Side-chain swaps in a nanobody against an ATP synthase delta/epsilon domain

The target was a Candidatus Babeliales protein containing the N-terminal domain of the ATP synthase F1 delta/epsilon subunit: MKLSVISPQSIQQYAIVWVEINTPVGNLVIQENHAPMIVEIEPNSEILLMQENGKQMSILVVQGFIHVTHQEIKLLITKEA

The starting nanobody was: QVQLQESGGGLVQAGGSLRLSCAASGNISSFEALGWYRQAPGKERELVASIDRRGITYYADSVKGRFTISRDNAKNTVYLQMNSLKPEDTAVYYCAAMEPPPRPRSGITPLEYDYWGQGTQVTVSS

Backbone model:
């Protein structure tokens, strides 16, 4: 599935297997076929992801939202570190 | 510091099965991820399978449907069940463990495996 990371400075896209986020109400793991949602990312928290090539990364989100659809995931970073 | 020790390697005919085990000296439930890598002669080490702290798995395309990673937190052991083995699966297999990532200093940080076993040889004959 596709993850688009959208920030004031850039747009980057990744082919991913899963992404793990922290929200004010808990931790979520988003995999293929996750139900659609829009949630706020816990401020100053890490997002973890597994790419389809087996490489893992973390992304620091100072302020942002995630929009999950059946086709793709959009991470909107409204404030960068 | 964590020590990892693989076992269960050996010689097996094509189409056969092996189960690799990796015993850890520490609490494996504290790692961000546990994985199996392999390295064939003259090739780079490649990730074969991994399992994260929530039980989410990853498999390389070359082994999907044939290999299964699992863990037993009570025994501090990680397993790789290898079915339908092929000669191209011949390699040294390494167990690896990843610490939870440190707080990133920049936006995007690649994650690395911190601890490695000494490896166990798997040889698949035709």
């Amino acid at each position: 599935m596709k993850l688009s990371v959208i920030s004031p400075q850039s747009i980057q896209q990744y082919a991913i297997v899963w992404v793990e986020i922290n929200t004010p109400v808990g931790n979520l793991v988003i995999q293929e076929n996750h139900a659609p949602m829009i949630v706020e990312i816990e401020p100053n928290s890490e997002i973890l992801l597994m790419q389809e090539n087996g490489k893992q990364m973390s992304i620091l989100v100072v302020q942002g939202f995630i929009h999950v659809t059946h086709q793709e995931i959009k991470l909107l970073i409204t404030k960068e570190a | 510091q964590v020590q990892l020790q693989e076992s269960g390697g050996g010689l097996v005919q094509a189409g056969g099965s092996l189960r690799l085990s990796c015993a850890a000296s520490g609490n494996i439930s504290s790692f961000e991820a546990l994985g199996w890598y392999r390295q064939a002669p003259g090739k780079e080490r490649e990730l074969v399978a991994s399992i994260d702290r929530r039980g989410i798995t990853y498999y390389a395309d070359s082994v999907k449907g044939r290999f299964t990673i699992s863990r037993d937190n009570a025994k501090n052991t990680v397993y790789l069940q290898m079915n339908s083995l092929k000669p191209e699966d011949t390699a040294v297999y390494y167990c690896a463990a990843m610490e939870p990532p440190p707080r990133p200093r920049s936006g995007i940080t690649p994650l690395e495996y911190d601890y490695w076993g000494q490896g166990t040889q798997v040889t698949v004959s035709s």

The site lay mostly on the target's strands. The nanobody's CDR3 ran alongside one of them, making backbone hydrogen bonds with target Gln56, Ser58 and Leu60. CDR2 covered target Trp18, Val29 and Met50, and its Arg53 and Arg54 formed salt bridges with target Glu20. Numbering is sequential along each chain and follows no antibody scheme. All structures and binding changes here were computed, not measured in the lab.

1. Swapping binder Asp52 to Ser gave a stronger predicted binder than the starting design. The CDR2 aspartate had sat near the like-charged target Glu20, whereas serine only grazed target Trp18. Relief of charge repulsion was the likely benefit. This mutant became the running best.

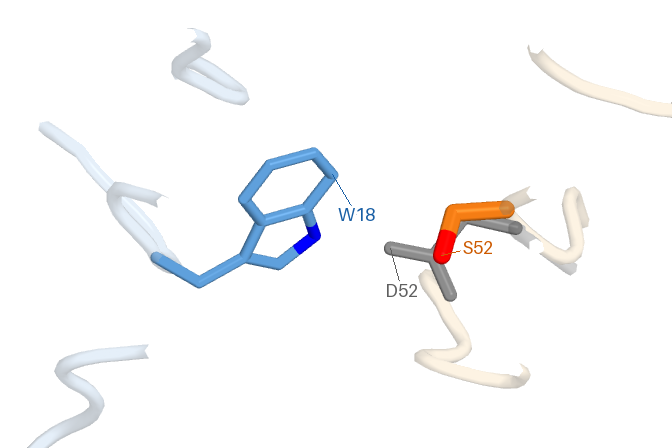
Asp52 to Ser beside target Trp18, with the old side chain in gray, the new one in orange and target residues in blue. These views use one predicted model apiece and draw its polar contacts as dashes; the text goes by what most predictions agree on, which may be fewer bonds.

2. With binder Tyr58 swapped to Lys, the complex was predicted to hold far less tightly than the running best. This CDR2 tyrosine had rested against target Val17, Met50 and Gly54 and hydrogen-bonded to the backbone of target Glu52 and Gly54. The mutant could not be placed reliably, but a flexible, charged chain was presumably a poor substitute for the ring.

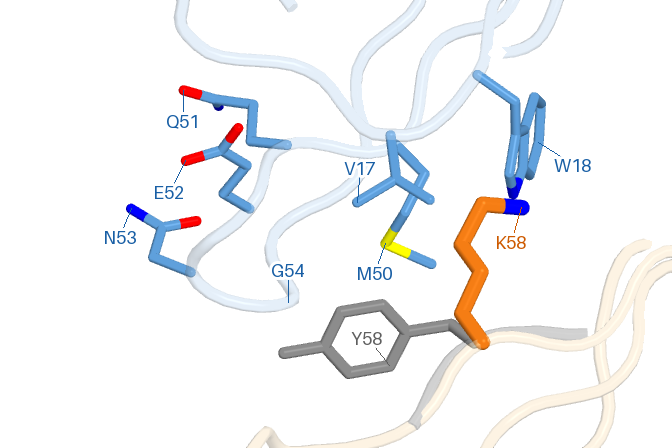
Tyr58 to Lys, overlaid on the earlier design's pose, near target Val17, Met50, Glu52 and Gly54.

3. For binder Ile56 to Pro, predicted affinity was higher than for the running best. Both residues lay against target Trp18 and Val29, a nonpolar patch under CDR2, and binder Ser52 now settled onto Trp18 too. So small a change in contacts did not clearly explain the gain. Pro56 was carried forward with Ser52.

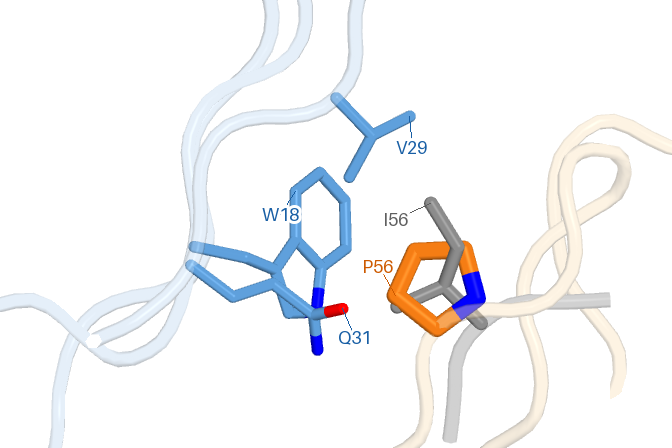
Ile56 to Pro beside target Trp18, Val29 and Gln31.

4. Swapping binder Tyr58 to Ser was strongly unfavorable in the prediction. Tyrosine had spanned target Val17, Met50, Asn53 and Gly54, while serine reached only Met50. A short polar side chain probably left too much of this surface uncovered.

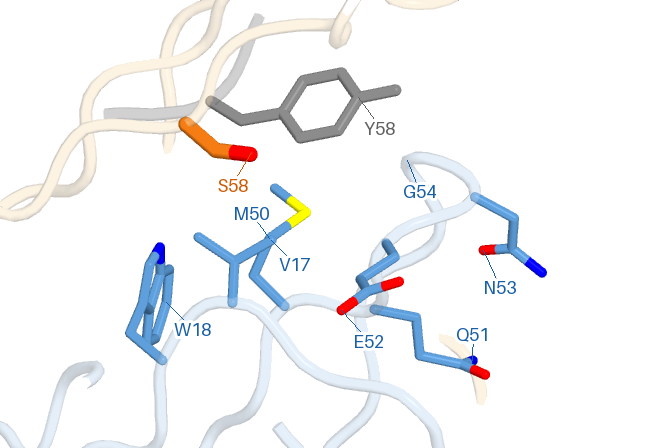
Tyr58 to Ser near target Val17, Met50, Asn53 and Gly54.

5. Swapping binder Pro56 to Arg together with Pro110 to Ala made a weaker predicted binder. Arginine kept the contacts with target Trp18 and Val29, and CDR3 position 110 still only brushed target Gln56 and Met57. Binder Glu32 no longer sat near target Glu20. A charge on the nonpolar patch or a looser CDR3 might have been responsible, but the swaps were not tested separately.

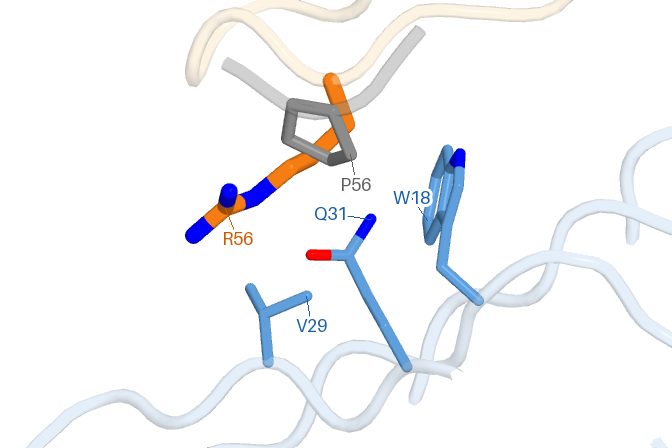
Pro56 to Arg beside target Trp18, Val29 and Gln31.

6. The binder Pro102 to Lys mutant was expected to bind about as tightly as the running best. Either residue at this CDR3 position made only glancing contact with target Glu46, and the new positive charge formed no salt bridge. Proline stayed.

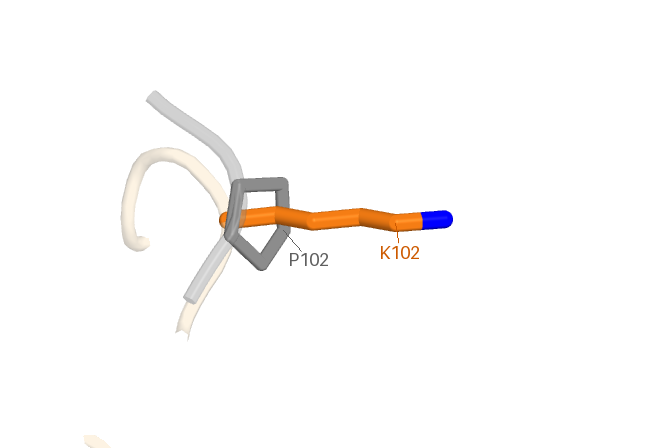
Pro102 to Lys, with no target residue close enough to be drawn.

7. With binder Ala33 swapped to Leu, computed affinity fell. The CDR1 alanine had scarcely reached target Gln56. Leucine pressed against both Gln56 and target Trp18, and binder Tyr113 gained packing and a hydrogen bond with Gln56. The added contacts did not explain the loss, though crowding was a possibility.

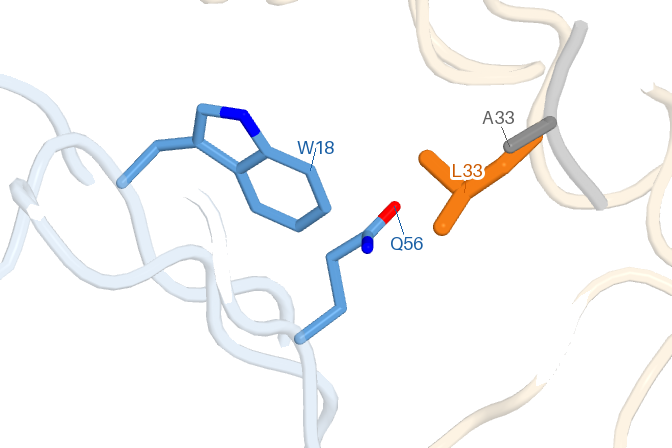
Ala33 to Leu beside target Trp18 and Gln56.

8. Binder Arg54 to Tyr was predicted to be unfavorable. Tyrosine lay against target Glu20 and Asn27 as arginine had, but could not keep the salt bridge to Glu20. The likely cost was giving up that charge pair with no new contact in return.

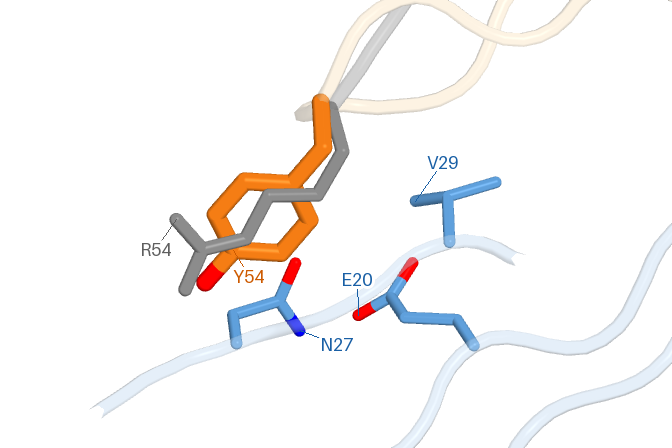
Arg54 to Tyr near target Glu20, Asn27 and Val29.

9. Swapping binder Met98 to Ser produced a weaker binder in the model. The CDR3 methionine had just grazed target Gln56, and serine made no lasting target contact. Binder Thr57 gained a backbone hydrogen bond with target Trp18, but binder Leu111 lost its packing on target Met57. Methionine may have mattered by supporting the loop.

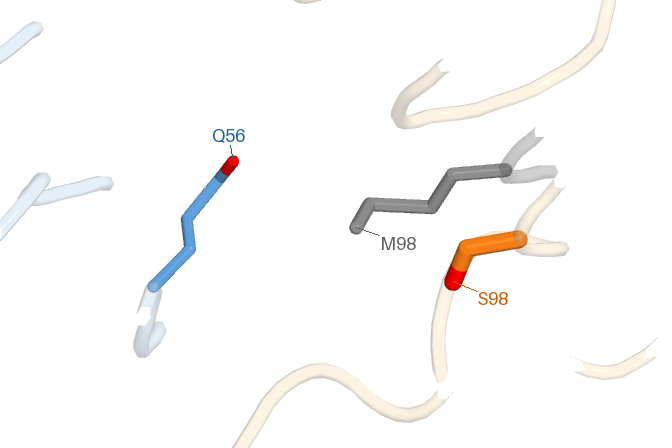
Met98 to Ser near target Gln56.

10. The complex with binder Tyr58 swapped to Met was predicted to be less tight than the running best. Methionine retained target Val17, Met50 and Gly54 but lost Asn53. It did less harm than lysine or serine, suggesting that nonpolar coverage did part of the tyrosine's job.

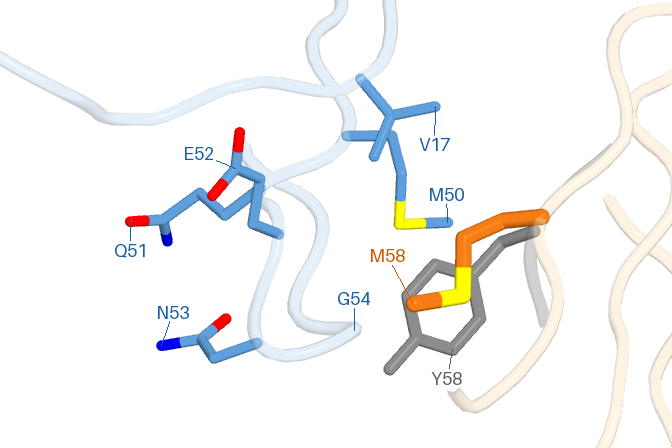
Tyr58 to Met near target Val17, Met50, Asn53 and Gly54.

11. For binder Gly107 to Ser, predicted affinity was similar to that of the running best. The backbone hydrogen bond with target Leu60 survived, although binder Ile108 lost contact with target Met57. A link through the main chain apparently tolerated a small side chain. Glycine was retained.

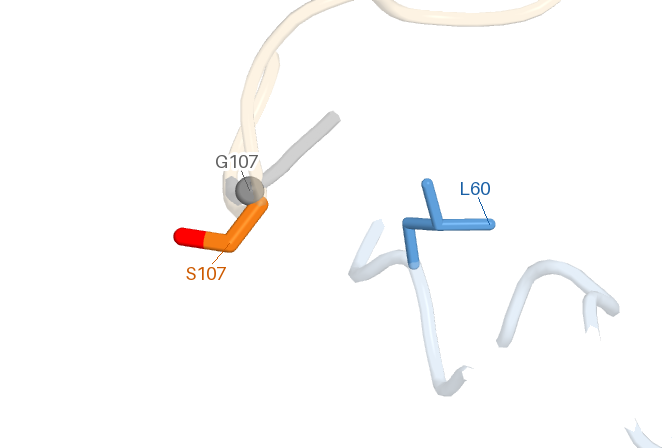
Gly107 to Ser beside target Leu60.

12. Binder Pro56 to Leu had essentially no effect on modelled binding. Leucine covered target Trp18 and Val29 just as proline did, so proline's rigid ring did not seem necessary. The contacts left unexplained why isoleucine had fared worse. Pro56 remained.

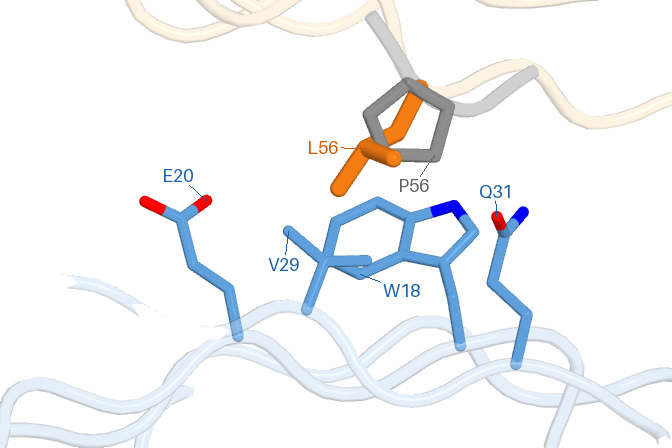
Pro56 to Leu near target Trp18, Glu20, Val29 and Gln31.

13. Swapping binder Ile108 to Gln gave a predicted binder about as effective as the running best. Glutamine kept this CDR3 position's packing against target Met57 and Ile59 and added hydrogen bonds to target Gln12 and Tyr14. Those bonds may only have repaid the cost of shedding water from a polar group. The swap was not kept.

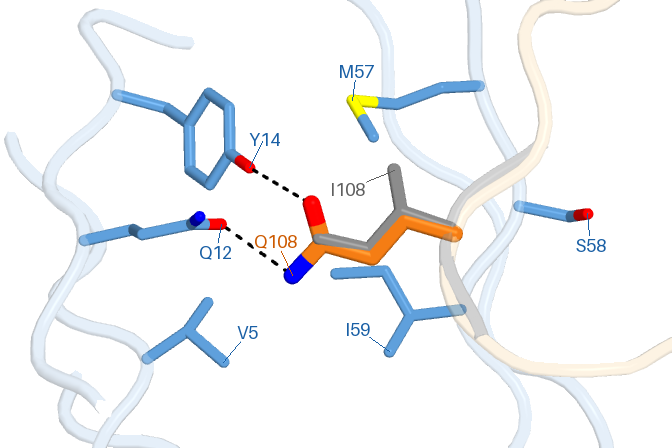
Ile108 to Gln among target Gln12, Tyr14, Met57 and Ile59.

14. The binder Tyr58 to Ala mutant was computed to bind less tightly. Alanine touched target Val17 and Met50 but missed Asn53 and Gly54. Binder Leu47, in the framework, gained contact with Met50, and binder Tyr113 hydrogen-bonded to target Gln56. Like methionine, alanine cost less than serine or lysine, which suggested that nonpolar character mattered here as well as reach.

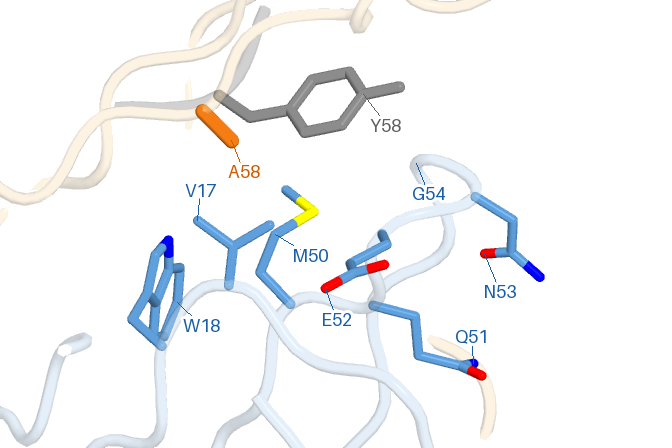
Tyr58 to Ala near target Val17, Met50, Asn53 and Gly54.

15. With binder Leu111 swapped to Tyr, expected affinity was about unchanged. This CDR3 position kept its backbone hydrogen bond with target Gln56 and its packing on Gln56 and Met57, while the ring also reached target Leu48 and Ser58. Binder Met98 closed in on Gln56, but binder Ile108 lost target Ile59. Gains and losses may have cancelled, and leucine stayed.

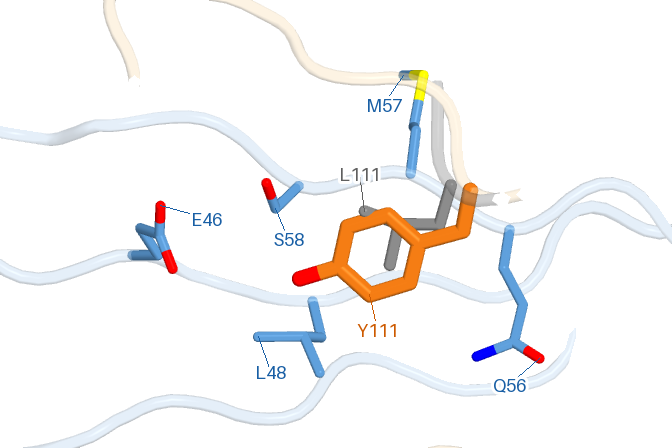
Leu111 to Tyr near target Leu48, Gln56, Met57 and Ser58.

16. Swapping binder Ser52 to Tyr together with Arg54 to Leu was predicted to be favorable. Serine had touched only target Trp18, whereas tyrosine extended to target Leu48 and Gln56 and hydrogen-bonded to the latter. Leucine gave up the salt bridge with target Glu20 but still lay against Glu20 and Asn27, and added target Val29. Binder Tyr113 also gained packing and a hydrogen bond with Gln56. Broader packing plausibly outweighed the lost charge pair, though neither swap could be credited alone. Both entered the running best.

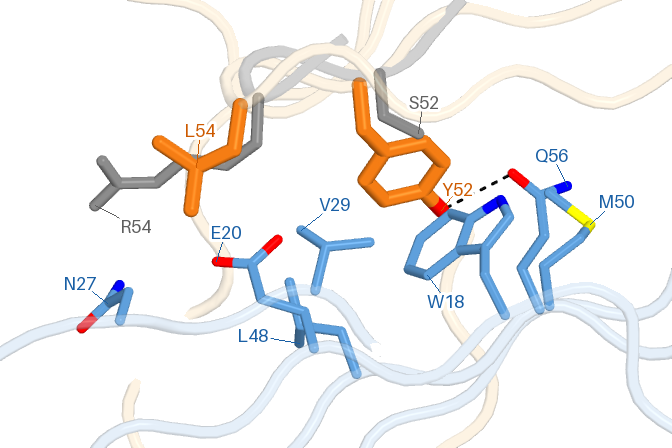
Ser52 to Tyr and Arg54 to Leu among target Trp18, Glu20, Asn27, Val29, Leu48 and Gln56.

17. Swapping binder Pro104 to Gly left predicted binding about level with the running best. Proline's packing against target Glu46 gave way to a backbone hydrogen bond with the same residue, while binder Arg103 lost its hydrogen bond to the backbone of target Asn44. The exchange appeared roughly even, and proline was kept.

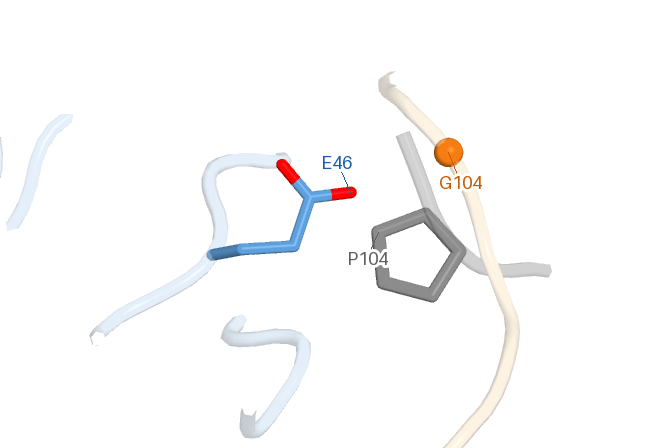
Pro104 to Gly beside target Glu46, with the old binder overlaid on the new pose.

The best design overall was mutant 16, which differed from the start by three CDR2 swaps: Asp52 to Tyr, Arg54 to Leu and Ile56 to Pro. Its interface was modelled with confidence, and its predicted binding was far better than the starting design's.

Its sequence was: QVQLQESGGGLVQAGGSLRLSCAASGNISSFEALGWYRQAPGKERELVASIYRLGPTYYADSVKGRFTISRDNAKNTVYLQMNSLKPEDTAVYYCAAMEPPPRPRSGITPLEYDYWGQGTQVTVSS

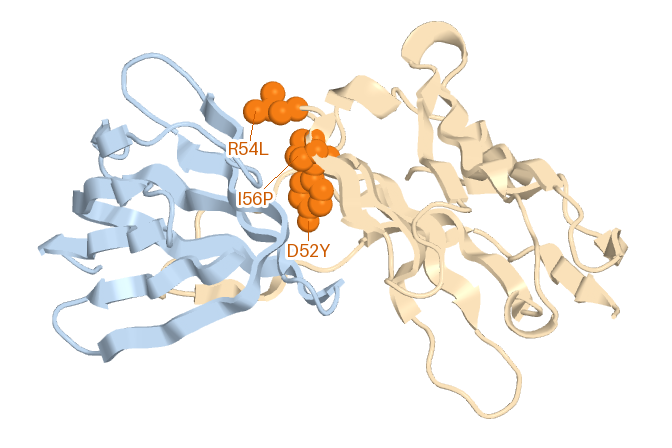
The final complex, with the target in pale blue, the binder in pale orange and the side chains that differ from the start as orange spheres.

Against this target, the predictions favored a largely nonpolar CDR2 face and a CDR3 paired with the target's strand. Binder position 58 needed its tyrosine over target Val17, Met50 and Gly54. Every replacement lost ground, lysine and serine most of all. Proline or leucine suited binder position 56, over target Trp18 and Val29. Binder Tyr52 and Leu54 were favored as a pair, extending coverage across target Trp18, Val29, Leu48 and Gln56 without needing a salt bridge to target Glu20.

In CDR3, binder positions 107, 109 and 111 supplied the backbone hydrogen bonds to target Leu60, Ser58 and Gln56. The single swaps at binder positions 102, 104, 107, 108 and 111 were tolerated but brought no clear gain. The predictions argued against aspartate at binder position 52 near target Glu20, tyrosine at 54, leucine in place of Ala33, serine in place of Met98, and the combination of Arg56 with Ala110.